Scientist: Which surface does this nanobody cover on the MerR family transcriptional regulator from Helicobacter rodentium?

The target sequence is MTYTILEAEHKSGIPSRKIRFWLDKGLFPNIYKDKNGVRLFNQKDIDWLCWINLYRELGMSIKELKYYKDLCEKGDDTLRERLKIIQAQKKKNLAQLAKAQENIAM

The starting binder is QVQLQESGGGLVQPGGSLRLSCAASGSTIEDNVMGWYRQAPGKQREPVAISDPAGLINYAEPVKGRFTISRDNAQNKVYLQMNSLKPEDTAVYYCWLLEFANPRSSWGQGTQVTVSS

Colleague: A mostly helical surface, where the target's Trp51, Leu54, Leu58 and Ile86 lie among charged residues such as Asp47 and Arg82. The binder reaches it mainly with its CDR2 and CDR3 loops. All structures and binding effects here are computed, and nothing is measured. Numbering is sequential along each chain, with no antibody scheme.

Scientist: What does proline in place of Phe100 do in CDR3?

Colleague: The modelled interaction gets stronger. Phenylalanine rests against target Tyr55 and Ile86. Proline keeps the Ile86 contact, and its backbone hydrogen-bonds to target Trp51 and Tyr68, perhaps because the loop sits differently. Binder Pro103 loses touch with target Asp47. This variant becomes the parent sequence, the best so far and the basis for further replacements.

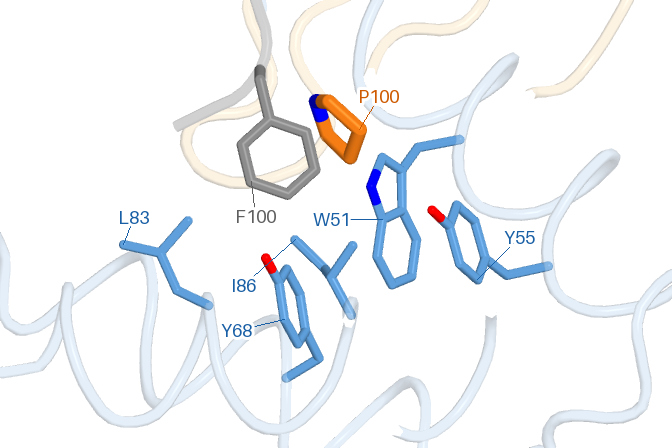
Proline (orange) in place of Phe100 (gray), with target Trp51, Tyr55, Tyr68 and Ile86 in blue. In every panel, a dashed line is a polar contact in that particular model; the description keeps to bonds found in a majority of the models.

Scientist: And tyrosine in place of Asn58, in CDR2?

Colleague: It is predicted to impair binding greatly. Asparagine hydrogen-bonds to target Glu57, whereas tyrosine finds no lasting partner. The long ring probably cannot put its polar group where the short amide does.

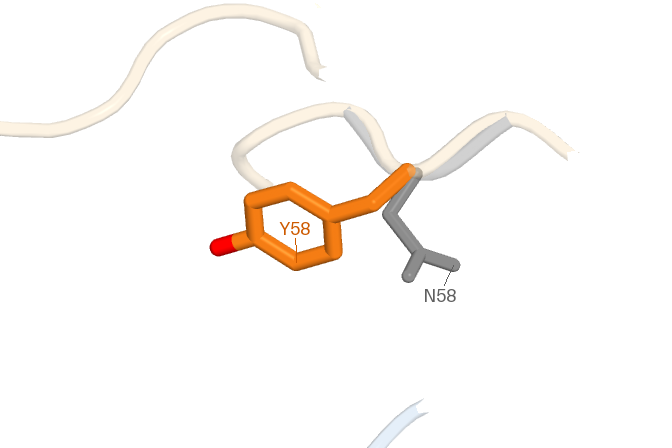
Tyrosine in place of Asn58, with the old binder laid onto the new pose.

Scientist: What about leucine in place of Ser105, in CDR3?

Colleague: That variant is expected to be a much weaker binder. Serine hydrogen-bonds to target Asp47 through backbone and side chain, while with leucine the binder cannot be placed reliably. A bulky, greasy group may fit poorly beside that carboxylate.

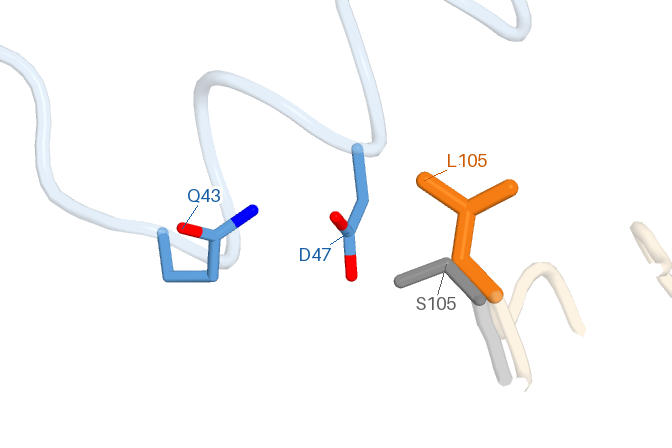
Leucine in place of Ser105, with target Gln43 and Asp47.

Scientist: Isoleucine in place of Trp96, in the same loop?

Colleague: This is predicted to be very harmful. Tryptophan lies against target Cys50, and with isoleucine the binding arrangement becomes uncertain. The broad ring may fill space or support the loop in a way a smaller, branched chain cannot.

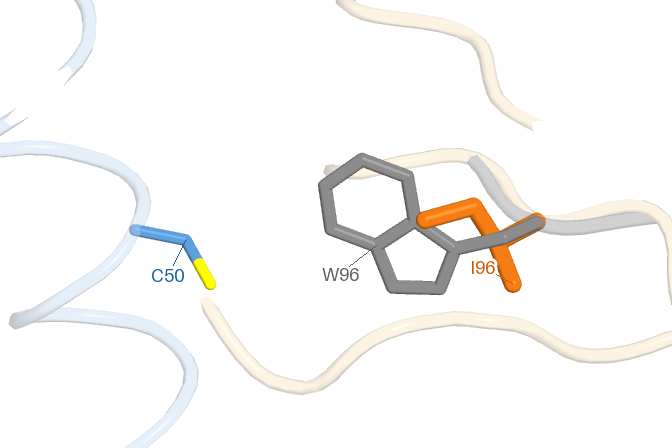
Isoleucine in place of Trp96, laid onto the earlier pose, with target Cys50.

Scientist: How does glutamate in place of Asn102 fare?

Colleague: The modelled interaction gets weaker. This CDR3 position loses its backbone hydrogen bond to target Arg82, and glutamate only grazes that residue and target Lys44, despite their opposite charge to its own. New contacts, from binder Ala54 to target Leu94 and binder Pro103 to target Lys44, apparently do not compensate.

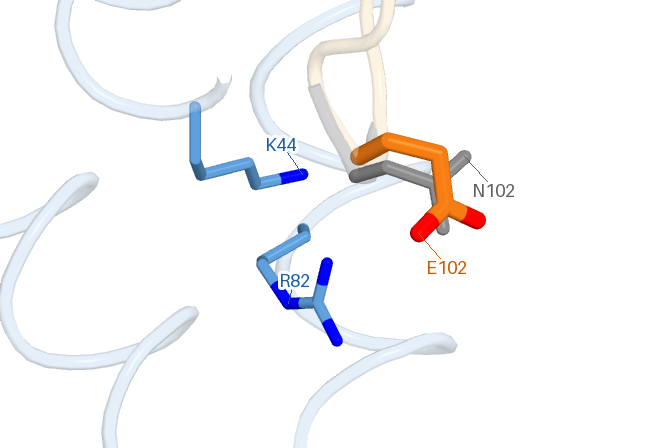
Glutamate in place of Asn102, with target Lys44 and Arg82.

Scientist: And glycine in place of Arg104, also in CDR3?

Colleague: It is predicted to impair binding severely. Either residue only brushes target Asp47, so the contacts do not explain this. Glycine might make the loop too flexible.

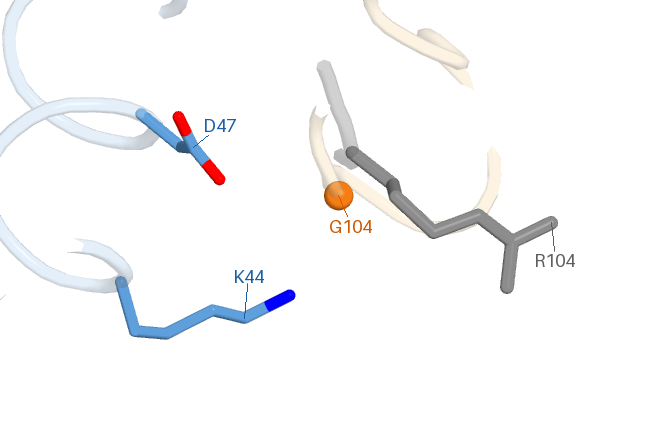
Glycine in place of Arg104, with target Lys44 and Asp47.

Scientist: What about lysine in place of Pro53 together with tyrosine in place of Ser105?

Colleague: A much weaker binder is expected. In the parent sequence, CDR2's Pro53 leans on target Lys90 and Ser105 bonds to target Asp47, but the variant has no dependable placement. Charge repulsion at the former site or crowding at the latter could be responsible.

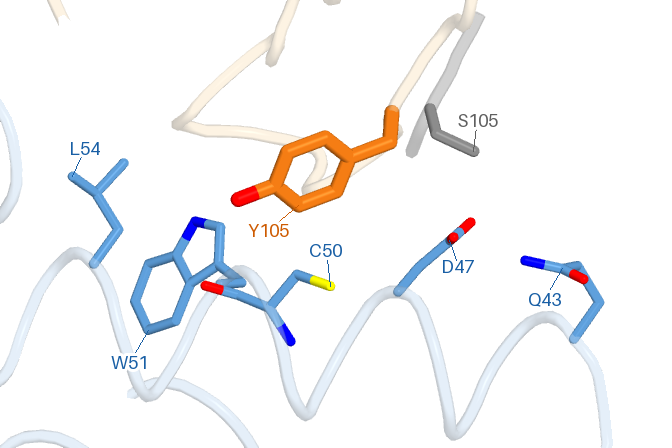
Tyrosine in place of Ser105, with target Gln43, Asp47, Cys50 and Trp51.

Scientist: Isoleucine in place of Pro103?

Colleague: That is predicted to improve binding. Proline at this CDR3 position touches target Trp48 and Trp51. Isoleucine keeps those contacts and also reaches target Asp47, Tyr68 and Cys72, suggesting that it fills a largely aromatic hollow more completely. This becomes the parent sequence.

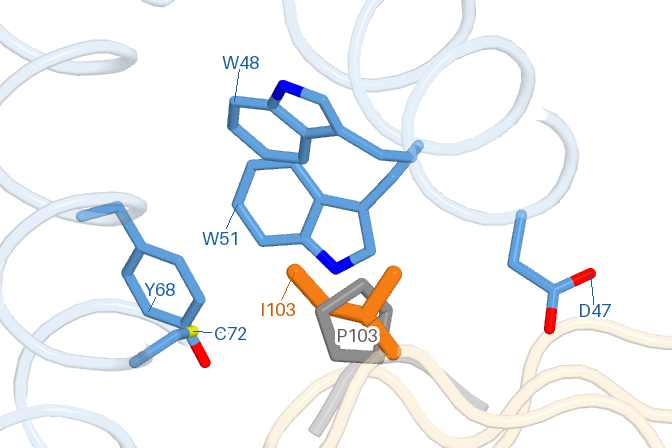
Isoleucine in place of Pro103, with target Asp47, Trp48, Trp51, Tyr68 and Cys72.

Scientist: What does methionine in place of Leu56 do in CDR2?

Colleague: The modelled interaction weakens. Leucine sits against target Glu57 and Leu58, while the longer methionine meets target Asn93 and Leu97 instead. Binder Gln44 gains a hydrogen bond to target Glu9, but binder Pro47, Trp96 and Leu98 part from target Ser12, Cys50 and Asp47, respectively. The whole binder may shift.

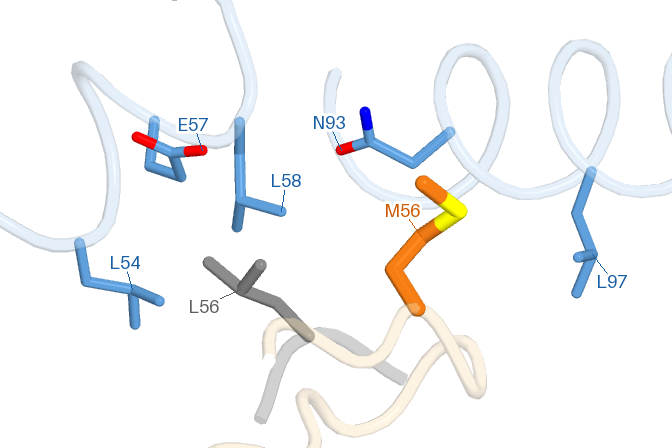
Methionine in place of Leu56, with target Glu57, Leu58, Asn93 and Leu97.

Scientist: And isoleucine in place of Pro100 with threonine in place of Asn102?

Colleague: The pair is predicted to be very harmful. In the parent sequence, Pro100 bonds through its backbone to target Trp51 and Tyr68, and Asn102 hydrogen-bonds to target Arg82. The variant's position on the target is uncertain, and neither replacement can be blamed separately.

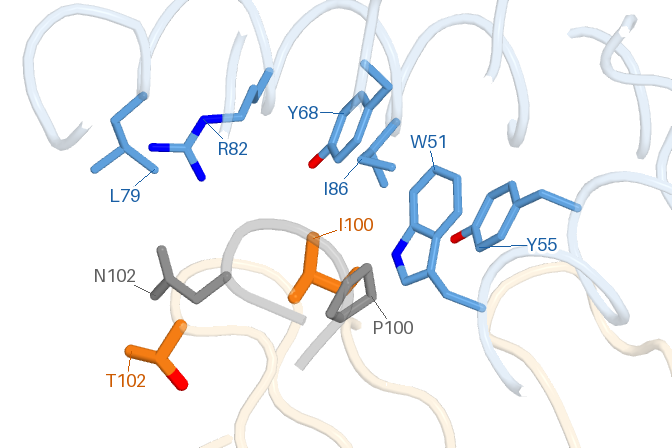
Isoleucine in place of Pro100 and threonine in place of Asn102, laid onto the earlier pose, with target Trp51, Tyr68 and Arg82.

Scientist: Proline in place of Ala101, in CDR3?

Colleague: Predicted binding stays about the same. The backbone bonds to target Tyr68 and Arg82 persist, and the ring touches target Leu79 as well as Leu83. Packing grows elsewhere, but binder Pro100 loses its backbone bonds and binder Ile103 leaves target Cys72. Gains and losses may cancel, and the parent sequence keeps alanine.

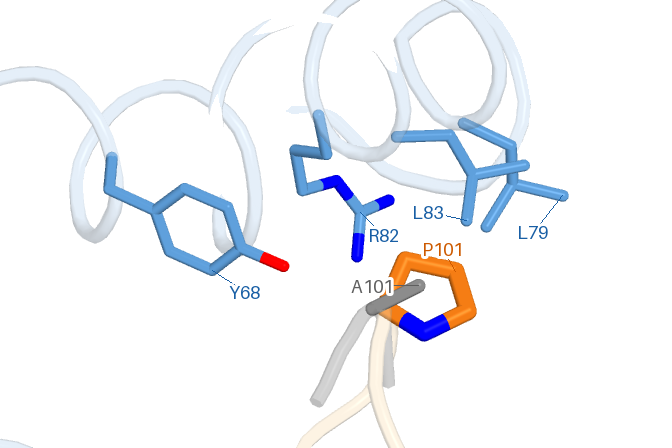
Proline in place of Ala101, with target Tyr68, Leu79, Arg82 and Leu83.

Scientist: What about tyrosine in place of Arg104 plus arginine in place of Ser105?

Colleague: This variant is expected to be a far weaker binder. It replaces a residue that skims target Asp47 and one that hydrogen-bonds to it, and no trustworthy arrangement emerges. Arginine might be too large at position 105 despite its complementary charge, though the other replacement could also matter.

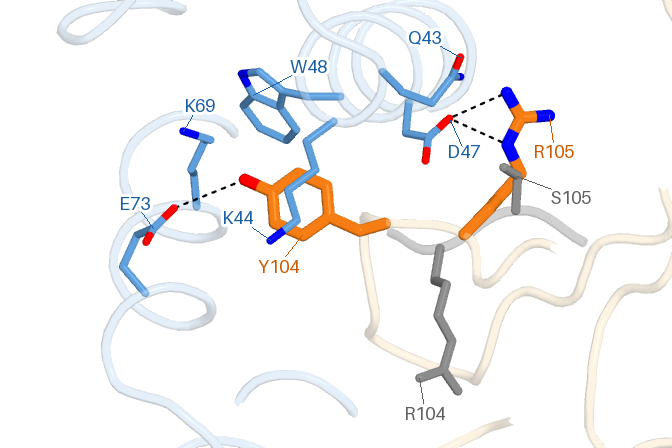
Tyrosine in place of Arg104 and arginine in place of Ser105, with target Gln43, Lys44, Asp47 and Trp48.

Scientist: And methionine in place of Leu98, again with tyrosine in place of Arg104?

Colleague: The modelled interaction gets much weaker. Leucine in CDR3 touches target Asp47 and Trp51, whereas methionine retains only Trp51. Tyrosine, like arginine, hardly meets Asp47. The lost packing may contribute, but the effects cannot be separated.

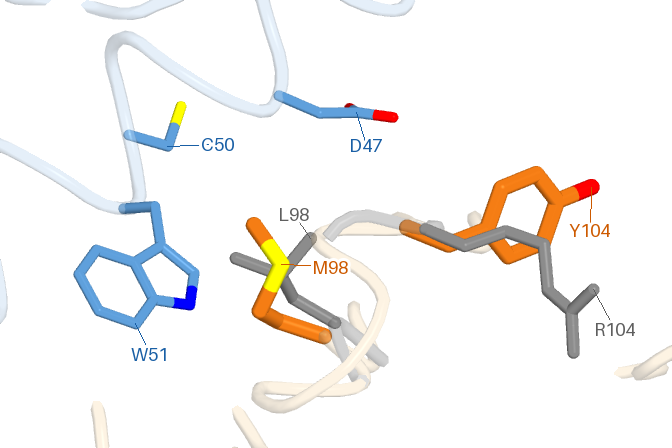
Methionine in place of Leu98 and tyrosine in place of Arg104, with target Asp47, Cys50 and Trp51.

Scientist: Glutamine in place of Leu98, by itself?

Colleague: It is predicted to impair binding greatly. Glutamine hydrogen-bonds to the backbone of target Asp47 but gives up leucine's packing. Binder Trp96 also loses target Cys50, and binder Asn102 its bond to target Arg82. A polar amide seems a poor substitute for hydrocarbon beside the target's Trp51 ring.

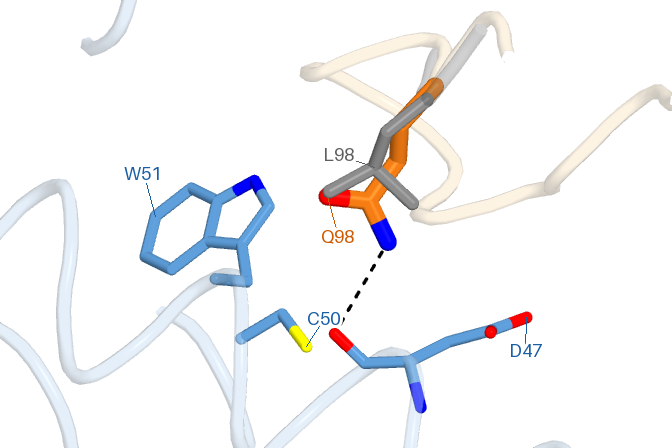
Glutamine in place of Leu98, with target Asp47, Cys50 and Trp51.

Scientist: What about glycine in place of Asp52 with isoleucine in place of Pro100?

Colleague: A much stronger binder is expected, and it becomes the parent sequence. Isoleucine keeps proline's backbone bonds and its contact with target Ile86, while adding packing against target Trp51 and Tyr55. In CDR2, glycine gives up aspartate's contact with target Leu58, but neighbouring Pro53 settles onto target Tyr55 and Leu58. Binder Asn58 loses its bond to target Glu57, and binder Ala101 its contact with target Leu83.

Removing a charge may let CDR2 approach this nonpolar patch, although neither replacement earns the credit alone. Isoleucine at 100 also appears in the earlier pair with threonine at 102, so the accompanying change evidently matters.

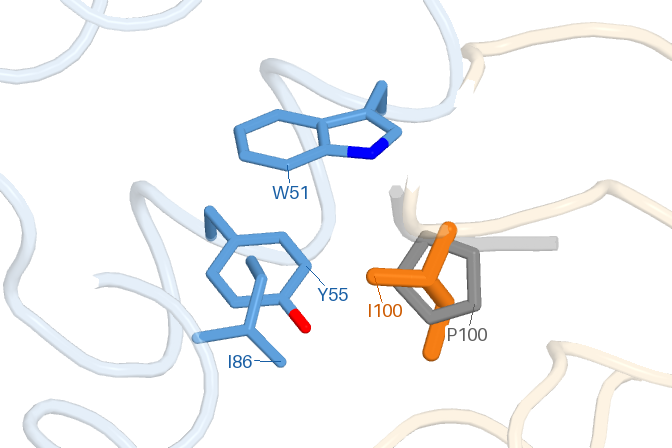
Isoleucine in place of Pro100, with target Trp51, Tyr55 and Ile86.

Scientist: How does arginine in place of Leu98 fare?

Colleague: It is predicted to be very harmful. Leucine's fit against target Asp47 and Trp51 gives way to an uncertain placement of the binder. As with glutamine, the site seems to prefer a compact nonpolar group, even with an acid nearby.

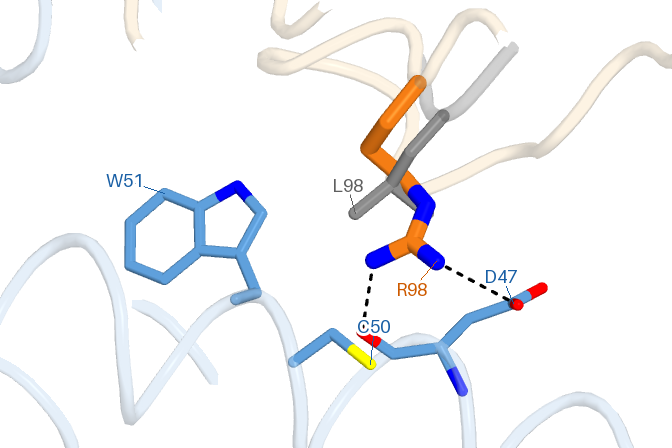
Arginine in place of Leu98, with target Asp47, Cys50 and Trp51.

Scientist: Valine in place of Ile50 and isoleucine in place of Leu56?

Colleague: These CDR2 replacements are predicted to be harmless together, with no real gain, and are not carried forward. Valine loses only a glancing contact with target Leu54. Isoleucine covers target Leu54, Glu57 and Leu58 as leucine does, consistent with their similar size and chemistry.

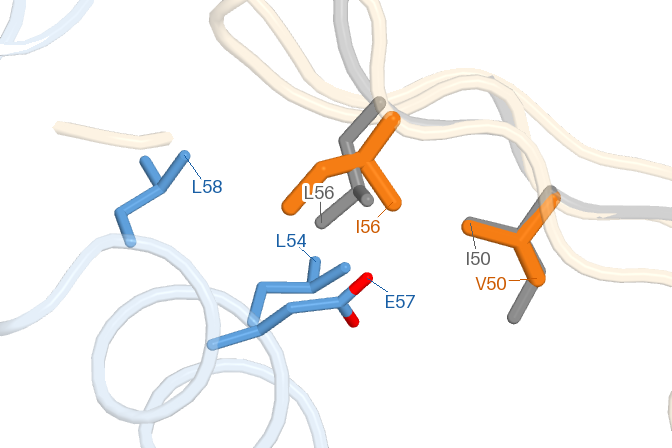
Valine in place of Ile50 and isoleucine in place of Leu56, with target Leu54, Glu57 and Leu58.

Scientist: And glutamine in place of Ala101?

Colleague: The modelled interaction is essentially unchanged, so alanine stays. Glutamine keeps the backbone bonds to target Tyr68 and Arg82, adds one to the backbone of target Leu79, and touches target Leu79 and Ile86. Together with the proline variant, this suggests that the main chain matters most here.

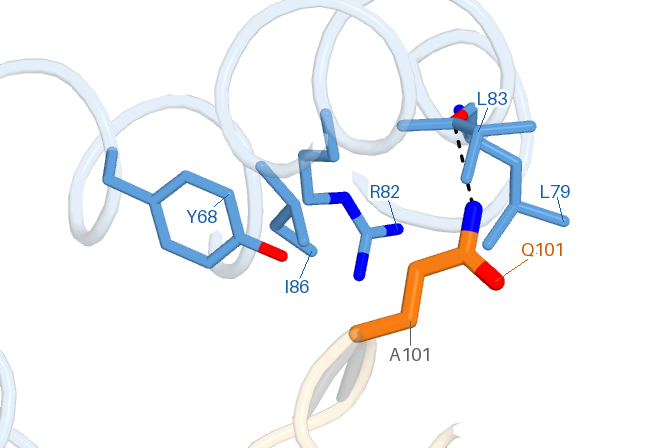
Glutamine in place of Ala101, with target Tyr68, Leu79, Arg82 and Ile86.

Scientist: What does glycine in place of Ser105 do?

Colleague: It is predicted to be about neutral, and the parent sequence keeps serine. The side-chain hydrogen bond to target Asp47 disappears while the backbone bond remains. The hydroxyl therefore looks dispensable, which points to bulk as leucine's likely problem.

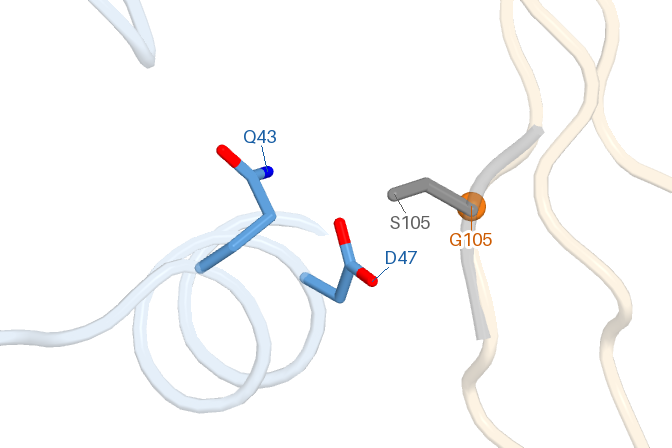
Glycine in place of Ser105, with target Gln43 and Asp47.

Scientist: Which design comes out best overall?

Colleague: The one with glycine in place of Asp52, isoleucine in place of Phe100 and isoleucine in place of Pro103. It is expected to be a much stronger binder than the starting design, and its interface is predicted with confidence.

Its sequence is QVQLQESGGGLVQPGGSLRLSCAASGSTIEDNVMGWYRQAPGKQREPVAISGPAGLINYAEPVKGRFTISRDNAQNKVYLQMNSLKPEDTAVYYCWLLEIANIRSSWGQGTQVTVSS

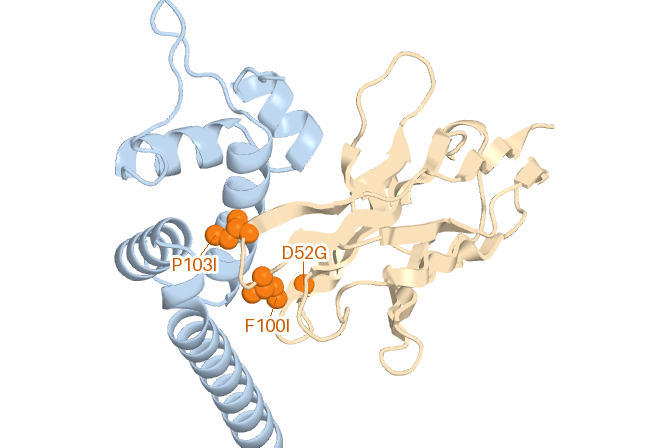
The whole final complex, with the target pale blue, the binder pale orange and side chains that differ from the start as orange spheres.

Scientist: So what does this target want from a binder?

Colleague: The predictions favor a CDR3 that lays nonpolar side chains around target Trp51: leucine at 98 and isoleucine at 103, plus isoleucine at 100 when paired with glycine at 52. Binder Trp96 covers target Cys50, while Pro53 and Leu56 in CDR2 cover target Leu54 and Leu58.

They also favor backbone hydrogen bonds from binder positions 100 and 101 to the target's Trp51, Tyr68 and Arg82 cluster, asparagine at 102 facing that arginine, and a small residue at 105 whose backbone can reach target Asp47. Binder position 101 accepts varied side chains.

In the binder, they argue against bulk at 105, polar or charged groups at 98, isoleucine at 96, glutamate at 102, methionine at 56 and tyrosine at 58. They also disfavor glycine at 104, even though the arginine there scarcely meets the target.